Q: The target is an N-acetyltransferase from Enterobacteriaceae, possibly one domain of it: MVDKHEEITLPIVLSCNYQSDITYPGQKQFDCGNPVIDKFVRASLKKSVRNSDCAAKALIDRQSGELIGICTFTAYSLEKQRVSGVLQGSQPSEIGVVRLVMLGVARKYQKRGFGQDLLCDFFEHVKRIHQALPIKGVYL

The starting minibinder is: MEIIIELKDGEITFKIGNIPFFSDDPEVFAVLLDAWFKVSNGDKEKNEIFESDGDKYRVDVIKDDDGKVFASLEKLN

This is the structural model for those sequences.
Amino acid sequence: MVDKHEEITLPIVLSCNYQSDITYPGQKQFDCGNPVIDKFVRASLKKSVRNSDCAAKALIDRQSGELIGICTFTAYSLEKQRVSGVLQGSQPSEIGVVRLVMLGVARKYQKRGFGQDLLCDFFEHVKRIHQALPIKGVYL
Amino acid sequence: MEIIIELKDGEITFKIGNIPFFSDDPEVFAVLLDAWFKVSNGDKEKNEIFESDGDKYRVDVIKDDDGKVFASLEKLN
């Protein structure tokens, strides 16, 4: 098991918003071991982002440009009844959230803490989204 | 089980349905959710002990026979 405090050599990585007009080396052969995620990343992610059906955070190997991992999310709305036991107090009838949909790290980069790195970057991104839009949080 | 991570006053607080847990450390949530996704996507269980900002934590995530995923996060001394 790999974490941030273990003494191992990690590739230099870049965290960025996935952009549909950029070609990311390795995306067409992305293999995280989950065939649903792999198929989506290979065949659908670019189009989904282009059409504003989802957004994504990406980790990139800075040296090679290769796609290390992906985290996808979308705008989502919940009826307040679905969260009555979680969110307290008076709530509007519809609750704005960010839905976290997929998380995948390519096999060759796994067990190095990159999934956690993606999620940390995603949460900082959600804080920035929260500054611009009235969302209550993240939904899974 | 539905997971909502609430944003309040620029801080992140973690809530899992009716299971109370609180932390304002995003790394703790990242470890928990990474484990959640791995179990949700195929693993039967995931457990791990980690440190963040000088504190130790235990994450346990399991999937029951009906496919429902349960998670716990405990701060260790």

A: All structures and binding effects here are computed, not measured.

Q: Does predicted binding rise after editing Asp34 to Lys in the binder's first helix?

A: No, it falls. Neither version docks convincingly, so no contact explains the cost of this charge reversal.

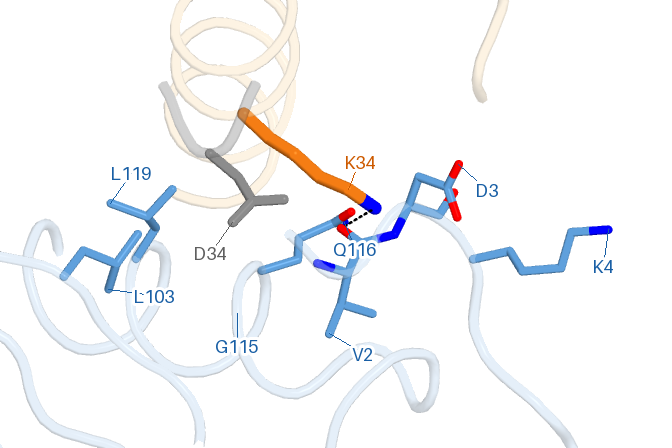
Asp34 to Lys near target Leu103, Gln116 and Leu119, with the old side chain gray, the new one orange and target residues blue. Here and below, any dashes link polar atoms that lie close in one sampled model; only those that persist from model to model count as bonds in the text.

Q: Any binding benefit from Ile3 to Leu, in the N-terminal loop, with Glu48 to Arg, in the fourth strand?

A: None; the pair is a predicted liability. The binder's placement remains uncertain, and neither edit can be singled out.

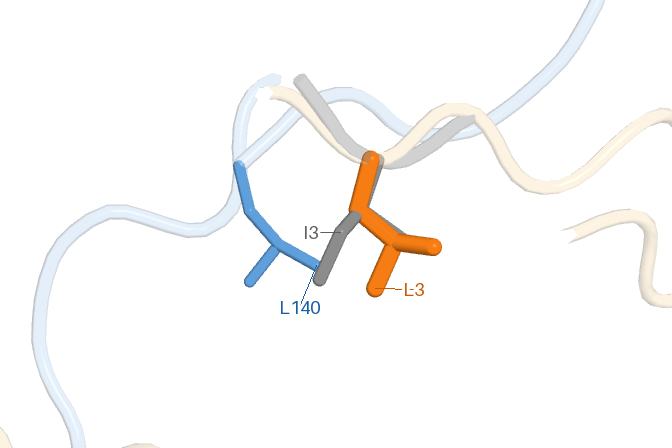
Ile3 to Leu beside target Leu140.

Q: Would Phe37 to Ser, in the first helix, be preferred over the starting design?

A: No, the start is predicted to bind better. A large hydrophobic ring is lost, but there is no reliable pose to show what it touches.

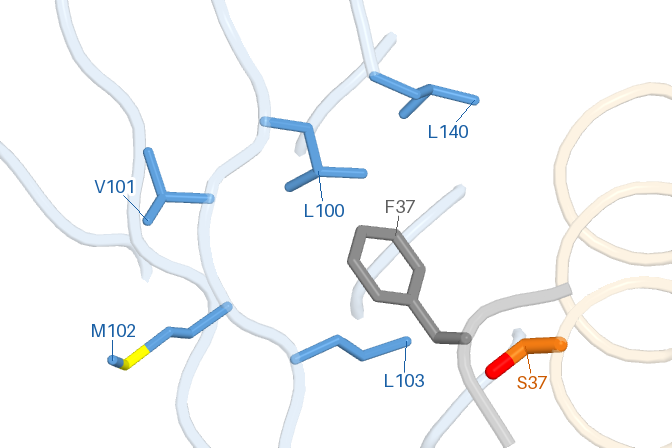
Phe37 to Ser near target Leu100, Val101, Met102, Leu103 and Leu140.

Q: Does Leu7 to Glu, in the first strand, raise binding?

A: It doesn't; predicted binding drops. A charge replaces a hydrophobic group, again without a trustworthy complex to explain the result.

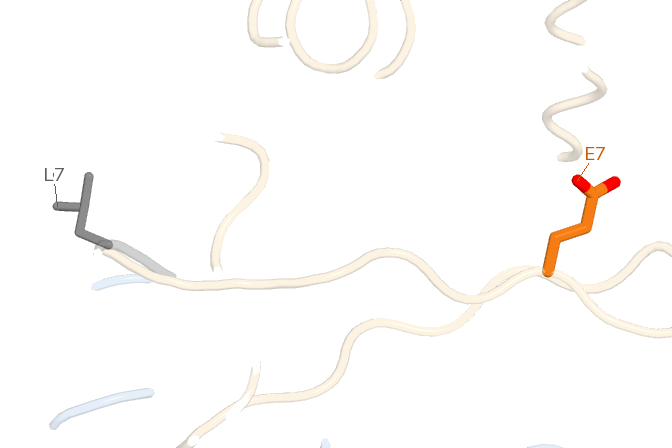
Leu7 to Glu, with the old binder laid onto the new pose and no target residue close enough to draw.

Q: Does binding rise after Glu27 to Arg, in the first helix?

A: Yes, it is predicted to rise, and a credible pose emerges. Arg27 forms a salt bridge with target Asp117 and rests against Cys120. Glutamate would probably repel that aspartate, whereas arginine complements it. This becomes the working design.

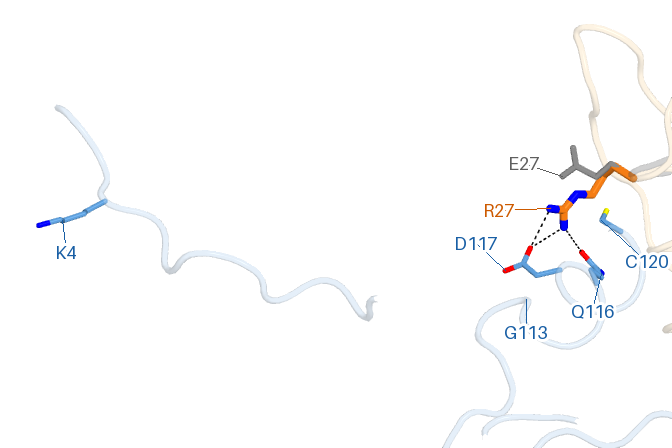
Glu27 to Arg near target Gln116, Asp117 and Cys120.

Q: Any benefit from Arg27 to Gly with Asn41 to Thr, both in that helix?

A: None; they are a large predicted liability, and the pose becomes unreliable. Asn41 only grazes target Asn34, Ile37 and Leu103, so losing Arg27's salt bridge is the likelier cause, though the edits aren't separated.

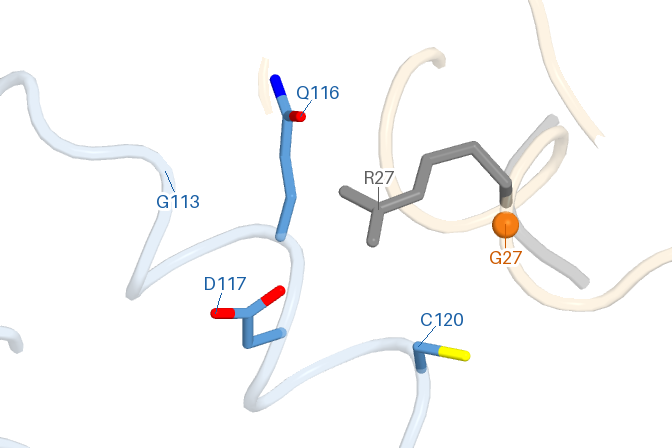
Arg27 to Gly near target Asp117 and Cys120.

Q: Would Val31 to Thr, in the helix, with Glu48 to Asn be preferred?

A: No, the working design is predicted to bind better. Its Val31 lies against target Gln116, which Glu48 just brushes. The variant has no dependable pose; a hydroxyl may suit that packing less than valine's methyl, but either edit could be responsible.

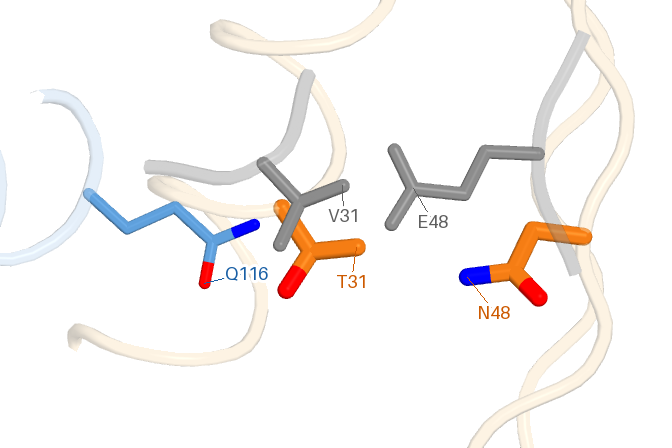
Val31 to Thr and Glu48 to Asn around target Gln116.

Q: Does Ile3 to Gly with Ile4 to Trp, at the start of the first strand, raise binding?

A: It doesn't; predicted binding is lower. Ile4 touches target Val83 and Val86, and tryptophan adds Leu87, Val97 and Lys136 through Tyr139. Binder Ile5 and Phe14 also gain packing. However, Gly3 keeps only its backbone hydrogen bond to target Leu140, binder Phe37 loses Leu140, and binder Glu2 loses its salt bridge to Arg82. Those losses, and perhaps glycine's flexibility, may outweigh the gains.

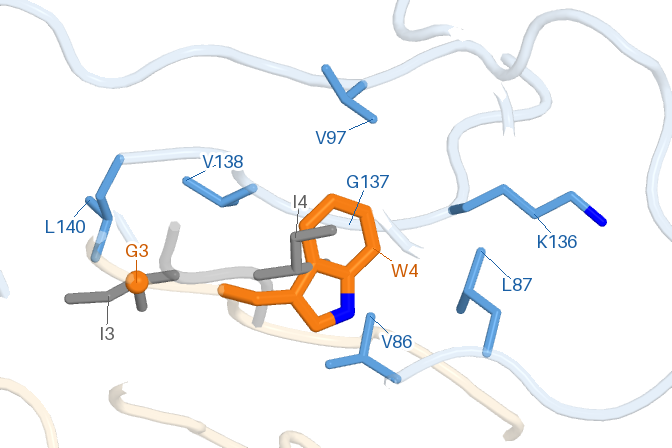
Ile4 to Trp and Ile3 to Gly near target Val86, Leu87, Val138 and Leu140.

Q: Does binding rise after Leu33 to Gln, in the helix?

A: No, it falls sharply in the prediction, and the docking turns uncertain. Leu33 nestles against target Phe123 and Leu140, a greasy patch that may not accommodate a long side chain ending in an amide.

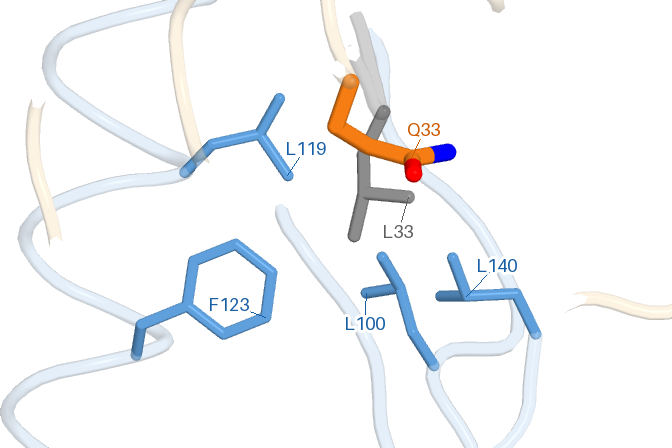
Leu33 to Gln near target Leu119, Phe123 and Leu140.

Q: Any benefit from Val31 to Glu with Leu33 to Met?

A: None; the predicted loss is large, with no convincing pose. Glutamate puts a charge where valine meets target Gln116, near acidic Asp117, while methionine changes the shape facing Phe123 and Leu140. Either could contribute.

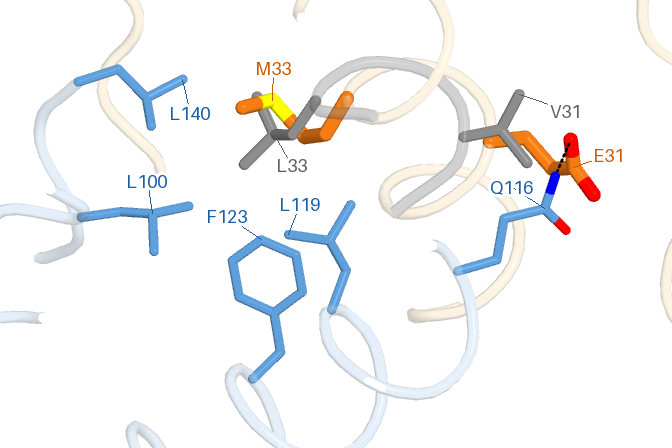
Leu33 to Met and Val31 to Glu near target Gln116, Phe123 and Leu140.

Q: Would Arg27 to Thr with Asp34 to Tyr be preferred?

A: No, the working design is predicted to bind far better. Threonine cannot form the salt bridge to target Asp117, and a bulky ring replaces the aspartate lying against Gln116. No reliable pose remains.

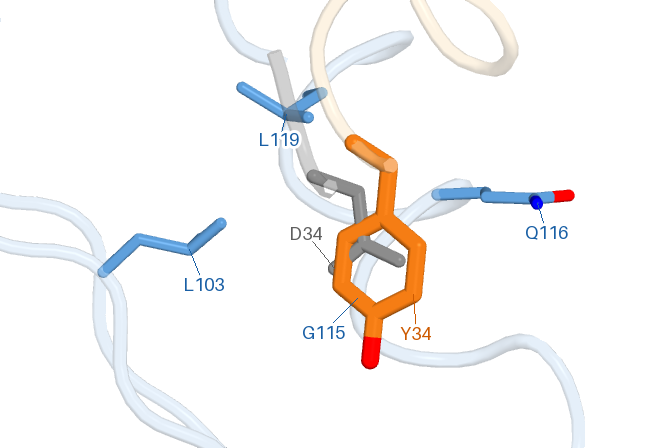
Asp34 to Tyr near target Leu103, Gln116 and Leu119.

Q: Does Arg27 to Asn with Asp34 to Tyr raise binding?

A: It doesn't; predicted binding drops steeply and the placement is again doubtful. All three variants removing Arg27 fare badly, suggesting its charge and reach matter. Tyr34's own effect remains unknown.

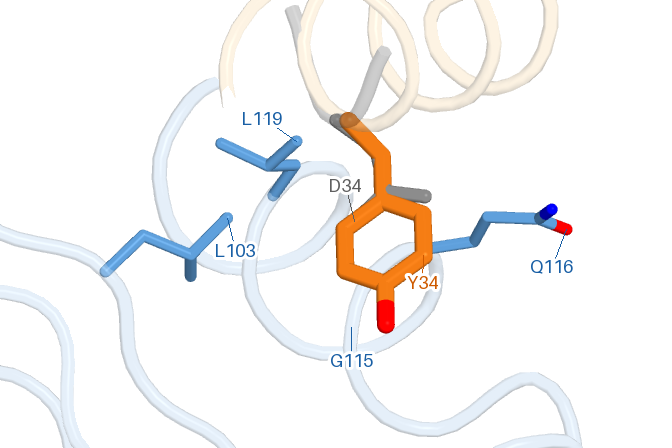
Asp34 to Tyr beside target Gly115, Gln116 and Leu119.

Q: Does binding rise after Ile12 to Phe, in the second strand?

A: Yes, the prediction improves. Isoleucine touches only target Lys127; phenylalanine also reaches Phe123, plausibly adding favorable packing between rings. Binder Leu7 and Asp24's backbone gain contact with Lys127, and Pro26 replaces Arg27 against target Cys120. Leu7 loses target Gly137, and binder Trp36 loses Leu140. Phe12 is carried forward.

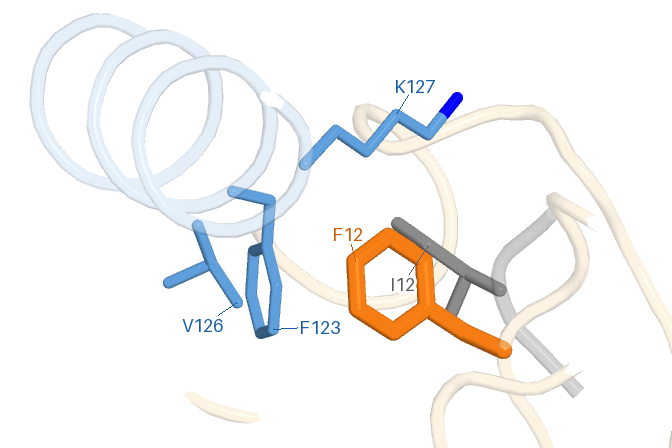
Ile12 to Phe near target Phe123, Val126 and Lys127.

Q: Any benefit from Ile4 to Phe with Leu33 to Ser?

A: Yes, a predicted benefit, and both are kept. Phe4 extends beyond target Val83 and Val86 to Leu87, Val97 and Lys136 through Tyr139, as tryptophan did, but now position 3 retains its side chain. Ser33 keeps target Phe123 and gives up Leu140, which binder Trp36 regains and Phe37 loses. Arg27 returns to target Cys120. The ring may drive the gain, with small serine fitting where longer side chains might not, but neither edit is isolated.

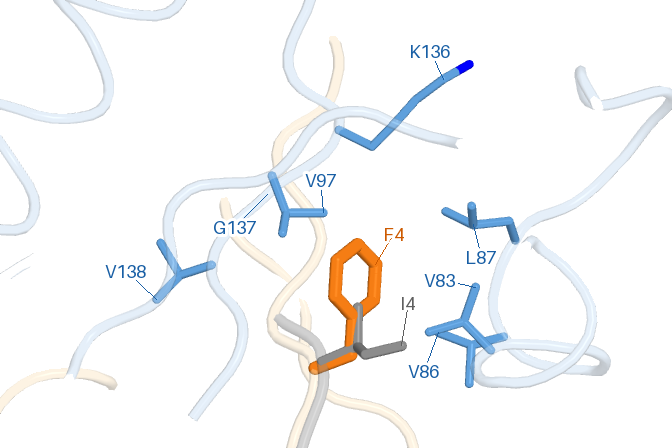
Ile4 to Phe near target Val83, Val86, Leu87, Val97 and Val138.

Q: Would Ile3 to Leu with Pro26 to Ser, in the helix, be preferred?

A: Yes, it is predicted to bind better and becomes the working design. Leu3 preserves the packing and backbone bond with target Leu140, and binder Phe37 regains that residue. Pro26 lies against target Glu124; serine adds a hydrogen bond to it and contact with Phe123. That hydroxyl is a plausible contributor, though the credit cannot be divided.

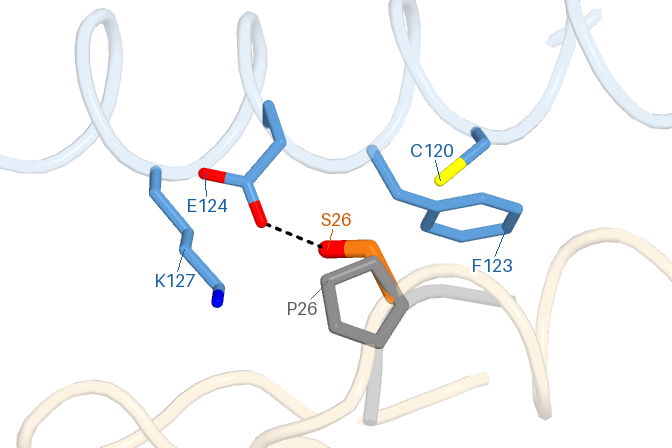
Pro26 to Ser near target Phe123 and Glu124.

Q: Does Leu7 to Val with Phe22 to Lys, in the third strand, raise binding?

A: It does in the prediction, and both are kept. Val7 retains target Val126, His130 and the backbone bond to Lys136, trading Lys127 for Gly137, while binder Phe12 gains Val126. Valine favors strands and may fit more neatly. Neither residue at position 22 touches the target steadily, so contacts cannot explain any effect there.

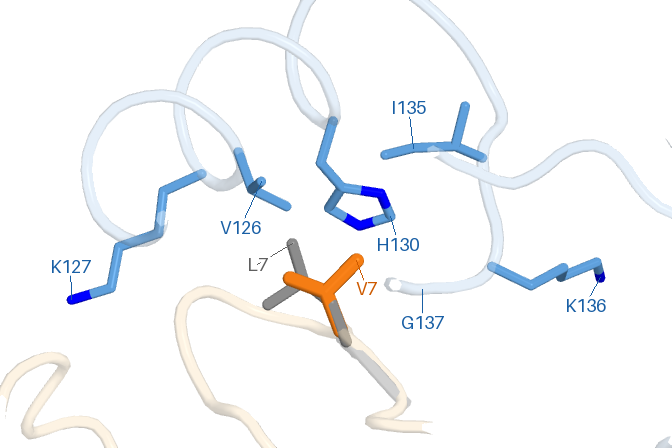
Leu7 to Val near target Val126, His130, Lys136 and Gly137.

Q: Which design is best overall?

A: That last variant, with a confident interface and far better predicted binding than the start: MELFIEVKDGEFTFKIGNIPFKSDDSRVFAVLSDAWFKVSNGDKEKNEIFESDGDKYRVDVIKDDDGKVFASLEKLN

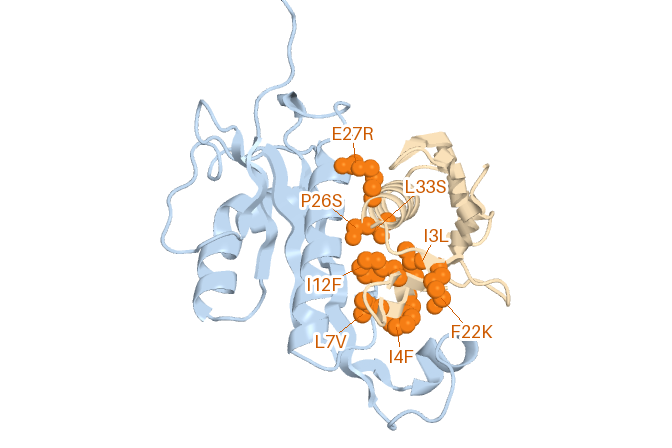
The final complex, with the target pale blue, the binder pale orange and side chains differing from the start as orange spheres.

Q: What does this target want from a binder?

A: The predictions favor a strand paired with the target's backbone, with binder Leu3, Ile5 and Val7 hydrogen bonding to Leu140, Val138 and Lys136. They favor hydrophobic side chains along it, including a ring at position 4 against target Val83, Val86 and Leu87. Binder Glu2 adds a salt bridge to target Arg82.

They also favor covering target Phe123 with binder Phe12, Phe29 and a compact residue at 33, and target Leu140 with Trp36 and Phe37, the latter also spanning Leu100 to Leu103. Among polar contacts, Arg27 opposite target Asp117 has the clearest support. Binder Ser26 hydrogen bonds to target Glu124, while Asp34 and Glu48 bond to Gln116, which Val31 also touches.

The predictions argue against removing Arg27 or placing glutamine at 33. Glycine at 3 and polar residues at 31 also look unfavorable, though only in paired edits, as do Glu7, Lys34 and Ser37, though only in designs without a reliable pose.